# Design review of an antibody Fv against a Rahnella NirD/YgiW/YdeI family protein

The binder, an antibody Fv, covered a surface made mostly of β-strands on the NirD/YgiW/YdeI family stress tolerance protein from Rahnella. This surface mixed hydrophobic side chains with histidines, threonines and a glutamate, and lay beside the target's C-terminus. All structures and binding outcomes described here were computed, not measured.

Target sequence: MVKKSALLIMLFPMFALANHSHTREVTVAQAKTLRDDARVMLTGKIISYAGDDDRYWFQDSTGKIRIDVDDDDDDDERRLIGKTVHIIGDVDKDDGRVEIDVDHVVVGN

Starting design: VH: EVQLVESGGGLVQPGGSLRLSCAASGFSIYGYRIHWVRQAPGKGLEWVAYILGIFDALSYADSVKGRFTISADTSKNTAYLQMNSLRAEDTAVYYCARGLWPFGSSSLFPLSNDFLYWGQGTLVTVSS VL: DIQMTQSPSSLSASVGDRVTITCRASQSIDDYLAWYQQKPGKAPKLLIYSATTLQSGVPSRFSGSRSGTDFTLTISSLQPEDFATYYCQQTFPIPLTFGQGTKVEIK

Binder residues carry the prefix H: (heavy chain) or L: (light chain), and target residues have none. Numbering is sequential along each chain.

In the starting model, CDR-H2 paired its backbone with Thr23 and placed H:Phe55 against Ile88, His104 and Val106. From CDR-H3, H:Phe103 lay on Met41, His86 and Val106, while CDR-L3 reached Glu25 and Thr43.

Design 1. H:Ser112Asn + L:Phe92His was predicted to make the binder superior to the starting design. H:Asn112 grazed Asn109, where serine had made no lasting contact, and L:His92 rested on Thr43 as phenylalanine had. H:Leu111 left His86, but the backbones of H:Gly104, H:Ser105 and H:Ser106 all gained hydrogen bonds to Asn109. A better-seated CDR-H3 may explain the gain, though neither substitution was tested alone. Both were carried forward in what became the current lead.

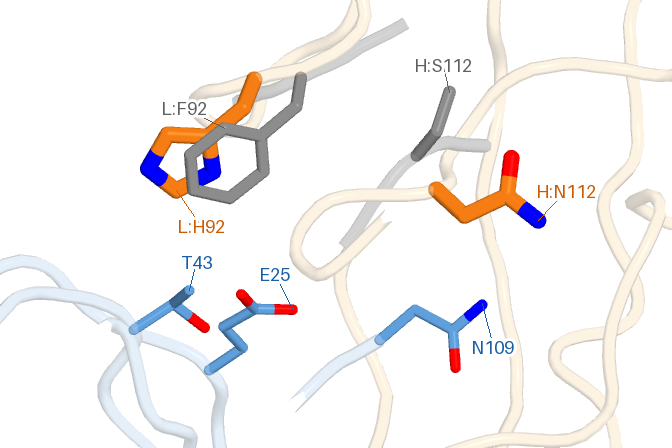
L:Phe92His + H:Ser112Asn near Glu25, Thr43 and Asn109, with old side chains in gray, new ones in orange and target residues in blue. These views use one predicted model apiece and draw its polar contacts as dashes; the discussion ignores those that don't recur across predictions.

Design 2. The H:Phe109Leu + H:Pro110Gly variant was about the same as the current lead in predicted binding. H:Leu109 settled against Thr43 and Thr84, whereas phenylalanine had only brushed Asn109. Glycine gave up proline's faint contacts with His86 and Asn109, and H:Ser106 lost one hydrogen bond to Asn109. Gains and losses may have cancelled, and the pair was not kept.

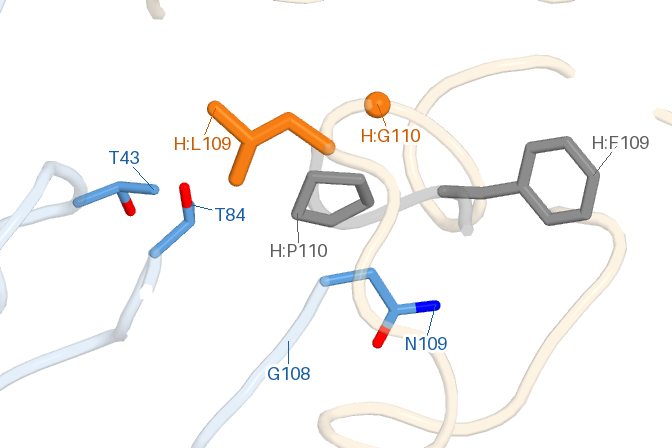
H:Phe109Leu + H:Pro110Gly beside Thr43, Thr84, Gly108 and Asn109, with the old binder laid onto the new pose.

Design 3. H:Leu58Ala + H:Phe109Trp was flagged for a predicted affinity loss. Alanine retained leucine's contact with His22 and backbone pairing with Thr23, but not its pairing with Glu25. Tryptophan spread over Thr43, Thr84 and Gly108, while H:Gly104 and H:Ser105 lost their bonds to Asn109. The added packing apparently did not make up for the losses in the two loops.

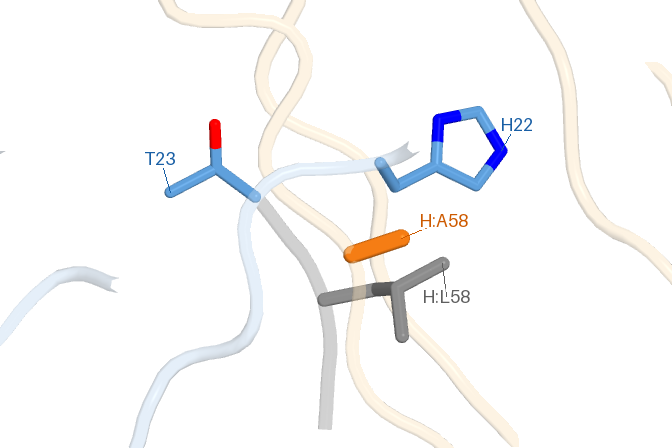
H:Leu58Ala beside His22 and Thr23.

Design 4. For modelled binding, H:Phe103Gln + H:Pro110His was strongly detrimental. The variant could not be placed reliably on the target, so its contacts were unknown. A polar amide would plausibly be a poor replacement for the ring that covered Met41, His86 and Val106, although removing proline could also have altered the loop.

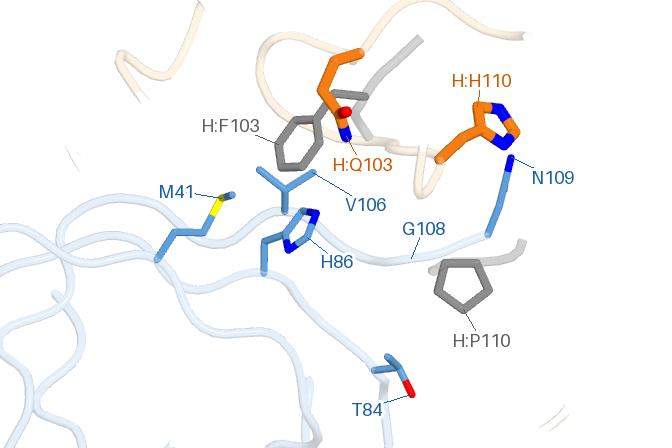
H:Phe103Gln + H:Pro110His with Met41, Thr84, His86, Val106 and Asn109.

Design 5. With H:Phe55Lys + H:Phe103Ser, predicted binding deteriorated sharply relative to the current lead. Again, no trustworthy pose emerged. Both rings flanking Val106 were gone, one exchanged for a charged side chain and the other for a small polar one, which probably left the hydrophobic patch without a partner.

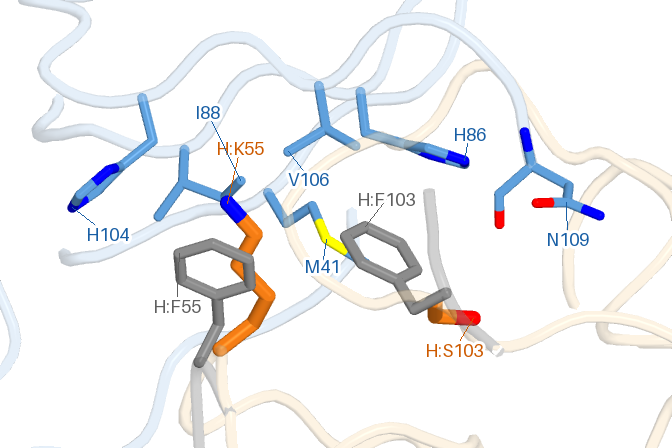
H:Phe55Lys + H:Phe103Ser laid onto the earlier design's pose, with Met41, His86, Ile88, His104 and Val106.

Design 6. Computed binding after H:Trp101Tyr + H:Phe103His deteriorated greatly. H:His103 only skimmed His86 and Val106 and no longer reached Met41. H:Tyr101 lost tryptophan's light touch on Asn109, and three CDR-H3 backbone bonds to that residue disappeared. A smaller, more polar ring seemed insufficient at H:103, though the two substitutions were not separated.

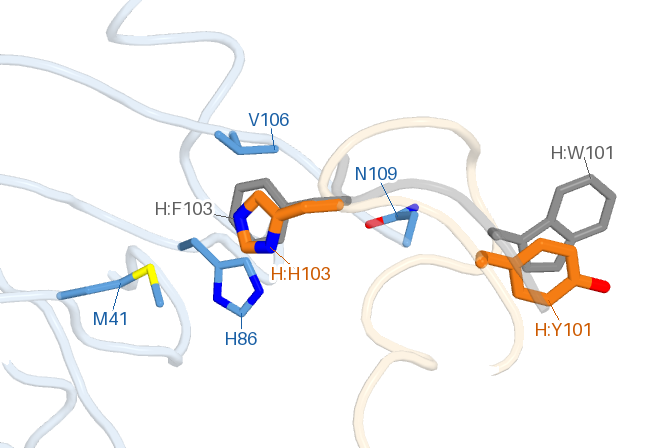
H:Phe103His + H:Trp101Tyr with Met41, His86, Val106 and Asn109.

Design 7. H:Phe55Tyr + H:Pro110Gly was predicted to leave the binder on par with the current lead. Tyrosine preserved the packing against Ile88, His104 and Val106 and the backbone bond to Thr23, suggesting room for its hydroxyl. Backbone bonds to Asn109 were lost from H:Gly104, H:Ser105 and H:Ser106 but gained from H:Leu108 and H:Gly110, and H:Phe109 met His86. CDR-H3 seemed to have traded one grip for another, and the lead stayed unchanged.

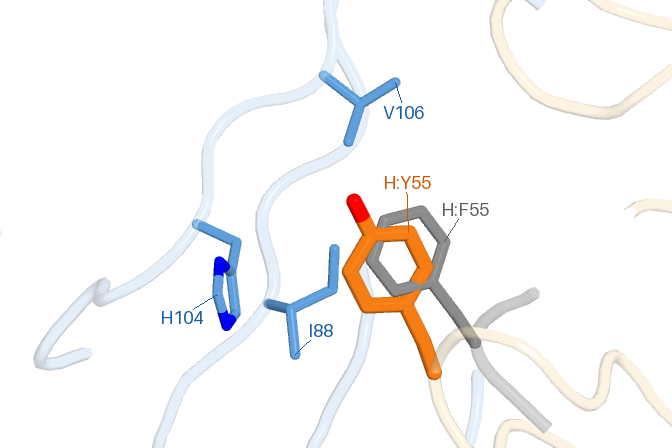
H:Phe55Tyr beside Ile88, His104 and Val106.

Design 8. The H:Leu58Tyr + H:Phe103Val variant was a weaker predicted binder than the current lead. H:Tyr58 kept both backbone pairings and extended its packing from His22 to Thr23 and Arg24. H:Val103 held only Val106, although H:Leu52 now met Met41 and H:Arg33 bonded to His86. Valine was hydrophobic but probably too short to replace phenylalanine.

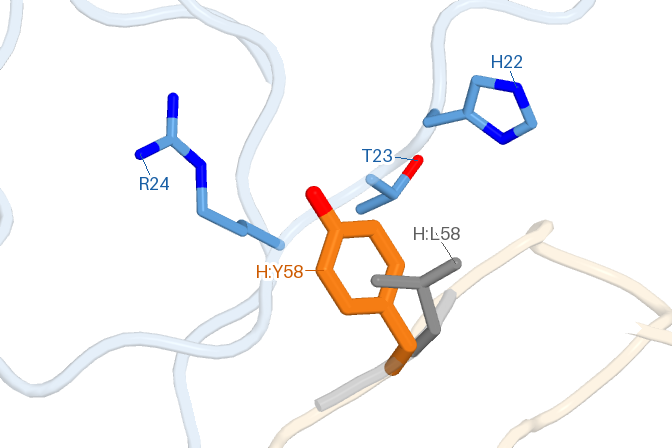
H:Leu58Tyr beside His22, Thr23 and Arg24.

Design 9. H:Phe55Tyr + H:Ala57Val was flagged for a predicted affinity gain. Tyrosine again reproduced phenylalanine's contacts, while valine added Glu25 to the Thr23 and Met41 already touched by alanine. Its two extra methyl groups plausibly filled spare room at the interface. The neutral result of design 7 pointed toward valine as the source of the gain, without isolating it. Both substitutions joined the current lead.

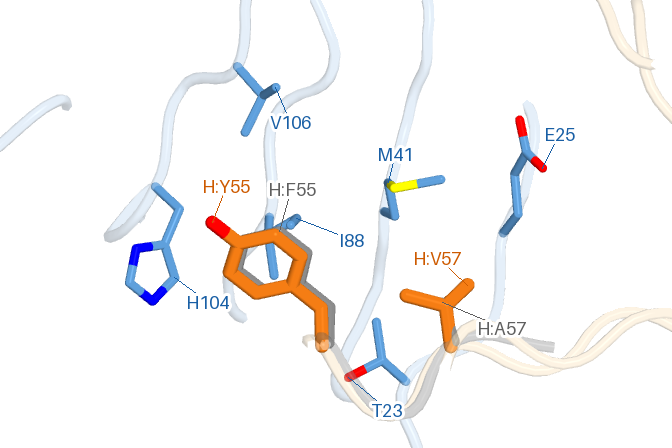
H:Phe55Tyr + H:Ala57Val with Thr23, Glu25, Met41, Ile88, His104 and Val106.

Design 10. For modelled binding, H:Leu58Ile + L:Ile94Leu was roughly neutral. L:Leu94 lay against Glu25 as isoleucine had. H:Ile58 held His22 and Thr23 but lost the backbone pairing with Glu25, and H:Val57 also left that residue. A new hydrogen bond from H:Ser59 to the Glu25 backbone may have compensated, despite H:Lys65 approaching the like-charged Arg24. Neither substitution was kept.

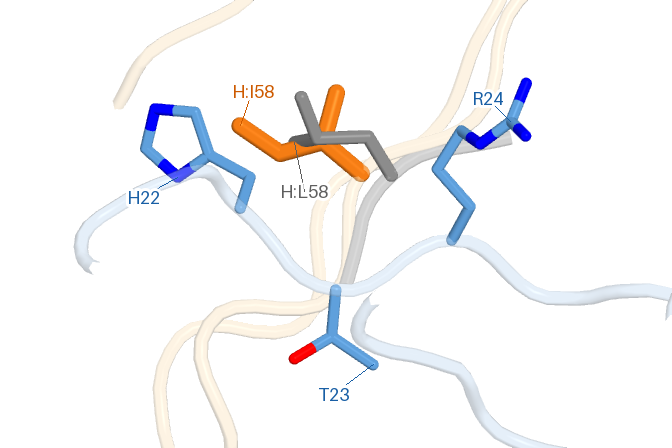
H:Leu58Ile beside His22, Thr23 and Arg24.

Design 11. With H:Leu58Ile + H:Ser107Gly, predicted binding deteriorated relative to the current lead. The same Glu25 contacts were lost as in design 10, this time without the new bond from H:Ser59. Glycine gave up serine's slight contacts with Val107 and Gly108, and H:Ser105 and H:Ser106 each lost a bond to Asn109. Its flexibility may have loosened CDR-H3.

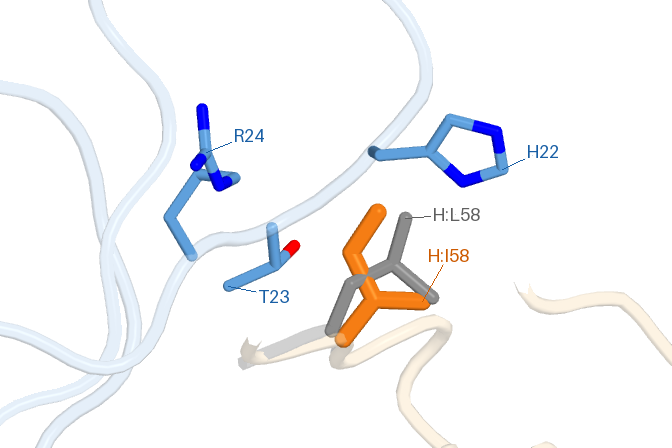
H:Leu58Ile with His22, Thr23 and Arg24.

Design 12. Computed binding after H:Tyr55Asn + H:Asp56Thr deteriorated greatly. Both positions retained their backbone bonds to Thr23. However, asparagine touched only Ile88 of tyrosine's three packing partners, and threonine lay against His22 without aspartate's hydrogen bond. CDR-H3 also lost bonds to Asn109, while H:Phe103 gained contact with that residue and L:Ile94 with Val26. Backbone pairing alone was apparently not enough for CDR-H2.

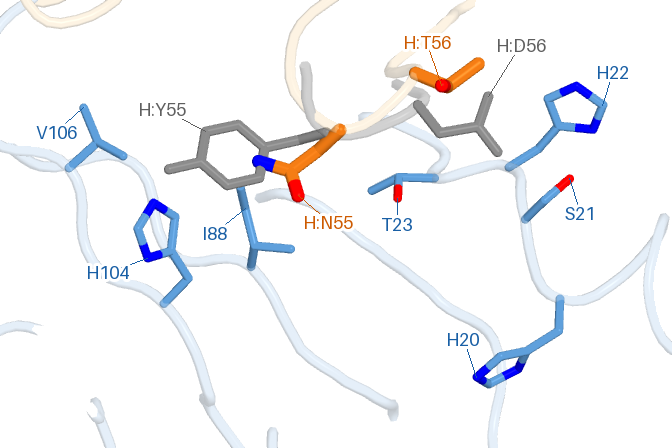
H:Tyr55Asn + H:Asp56Thr with His22, Thr23, Ile88, His104 and Val106.

Design 13. H:Arg33His + L:Ile94Lys was predicted to make the binder far inferior to the current lead. Lysine stayed against Glu25 and added a salt bridge to it. Histidine lost arginine's marginal contacts with His86 and Asn109, and H:Gly104 through H:Ser106 lost backbone bonds to Asn109. Arginine may have supported CDR-H3, or desolvating lysine may have cost more than the salt bridge returned.

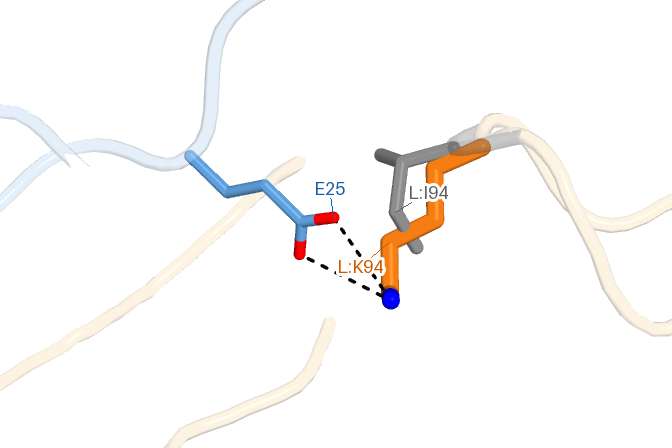
L:Ile94Lys beside Glu25.

Design 14. The H:Leu58Val + H:Pro102Tyr variant was a much weaker predicted binder than the current lead. Like alanine and isoleucine, H:Val58 kept His22 and Thr23 but lost the Glu25 pairing. H:Tyr102 found no stable partner where proline had grazed Asn109, and H:Gly104 through H:Ser106 again lost bonds. Proline's rigidity may have helped shape the loop next to H:Phe103.

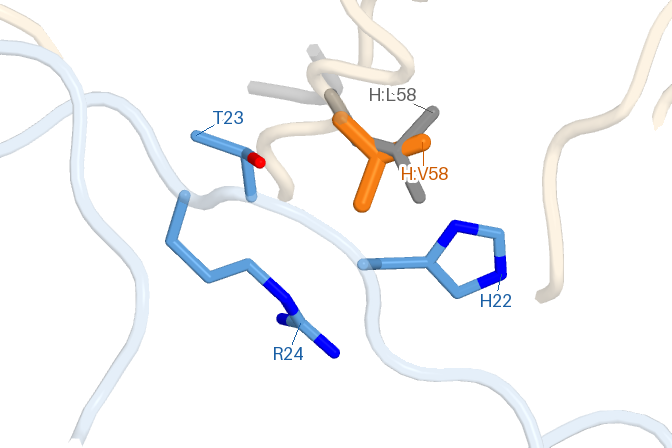
H:Leu58Val beside His22, Thr23 and Arg24.

Design 15. H:Ser59Arg + H:Leu108Tyr was flagged for a large predicted affinity loss. Arginine pressed against Glu25, which serine had scarcely reached, but formed no salt bridge. Neither residue at H:108 made a lasting target contact. The pose shifted, breaking the pairing of H:Leu58 with Glu25 and the bonds from H:Gly104 and H:Ser105 to Asn109. Extra bulk at either position could have displaced the binder.

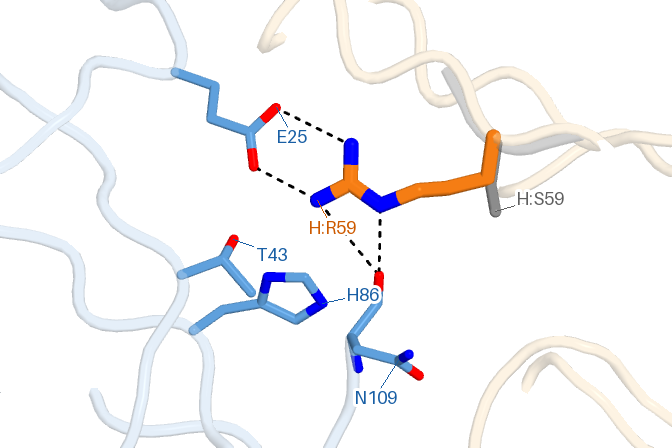
H:Ser59Arg with Glu25, Thr43, His86 and Asn109, with the old binder laid onto the new pose.

Design 9 was the best overall, carrying H:Phe55Tyr + H:Ala57Val + H:Ser112Asn + L:Phe92His. It was predicted to bind far better than the starting design, and its interface was modelled with moderate confidence.

Final design: VH: EVQLVESGGGLVQPGGSLRLSCAASGFSIYGYRIHWVRQAPGKGLEWVAYILGIYDVLSYADSVKGRFTISADTSKNTAYLQMNSLRAEDTAVYYCARGLWPFGSSSLFPLNNDFLYWGQGTLVTVSS VL: DIQMTQSPSSLSASVGDRVTITCRASQSIDDYLAWYQQKPGKAPKLLIYSATTLQSGVPSRFSGSRSGTDFTLTISSLQPEDFATYYCQQTHPIPLTFGQGTKVEIK

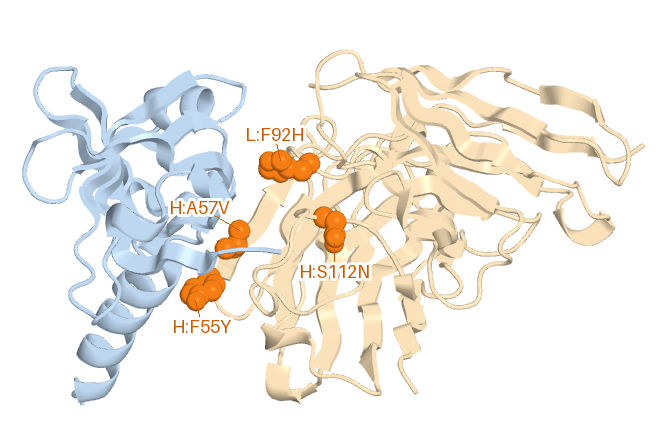
The whole final complex, with the target in pale blue, the binder in pale orange and side chains that differ from the start as orange spheres.

The predictions favored two large aromatic side chains on the patch around Val106: phenylalanine at H:103, and tyrosine or phenylalanine at H:55. Along His22 to Glu25, they favored backbone pairing with CDR-H2, supported by a hydrogen-bonding aspartate at H:56, a compact hydrophobic valine at H:57 and leucine at H:58. In the best design, H:Tyr50 bonded to Glu25, the aliphatic L:Ile94 lay against it, and L:His92 covered Thr43. The CDR-H3 backbone held Asn109, an arrangement that appeared with H:Asn112 and L:His92 together.

Because substitutions came in pairs, these assignments remained inferences. The clearest thing to avoid was a small or polar replacement for the ring at H:55 or H:103. Designs that replaced H:Arg33 or H:Pro102, or put a positive charge beside Glu25 at H:59 or L:94, also fared poorly. Added contacts did not improve predicted binding when the aromatic packing or backbone hydrogen bonds were lost along the way.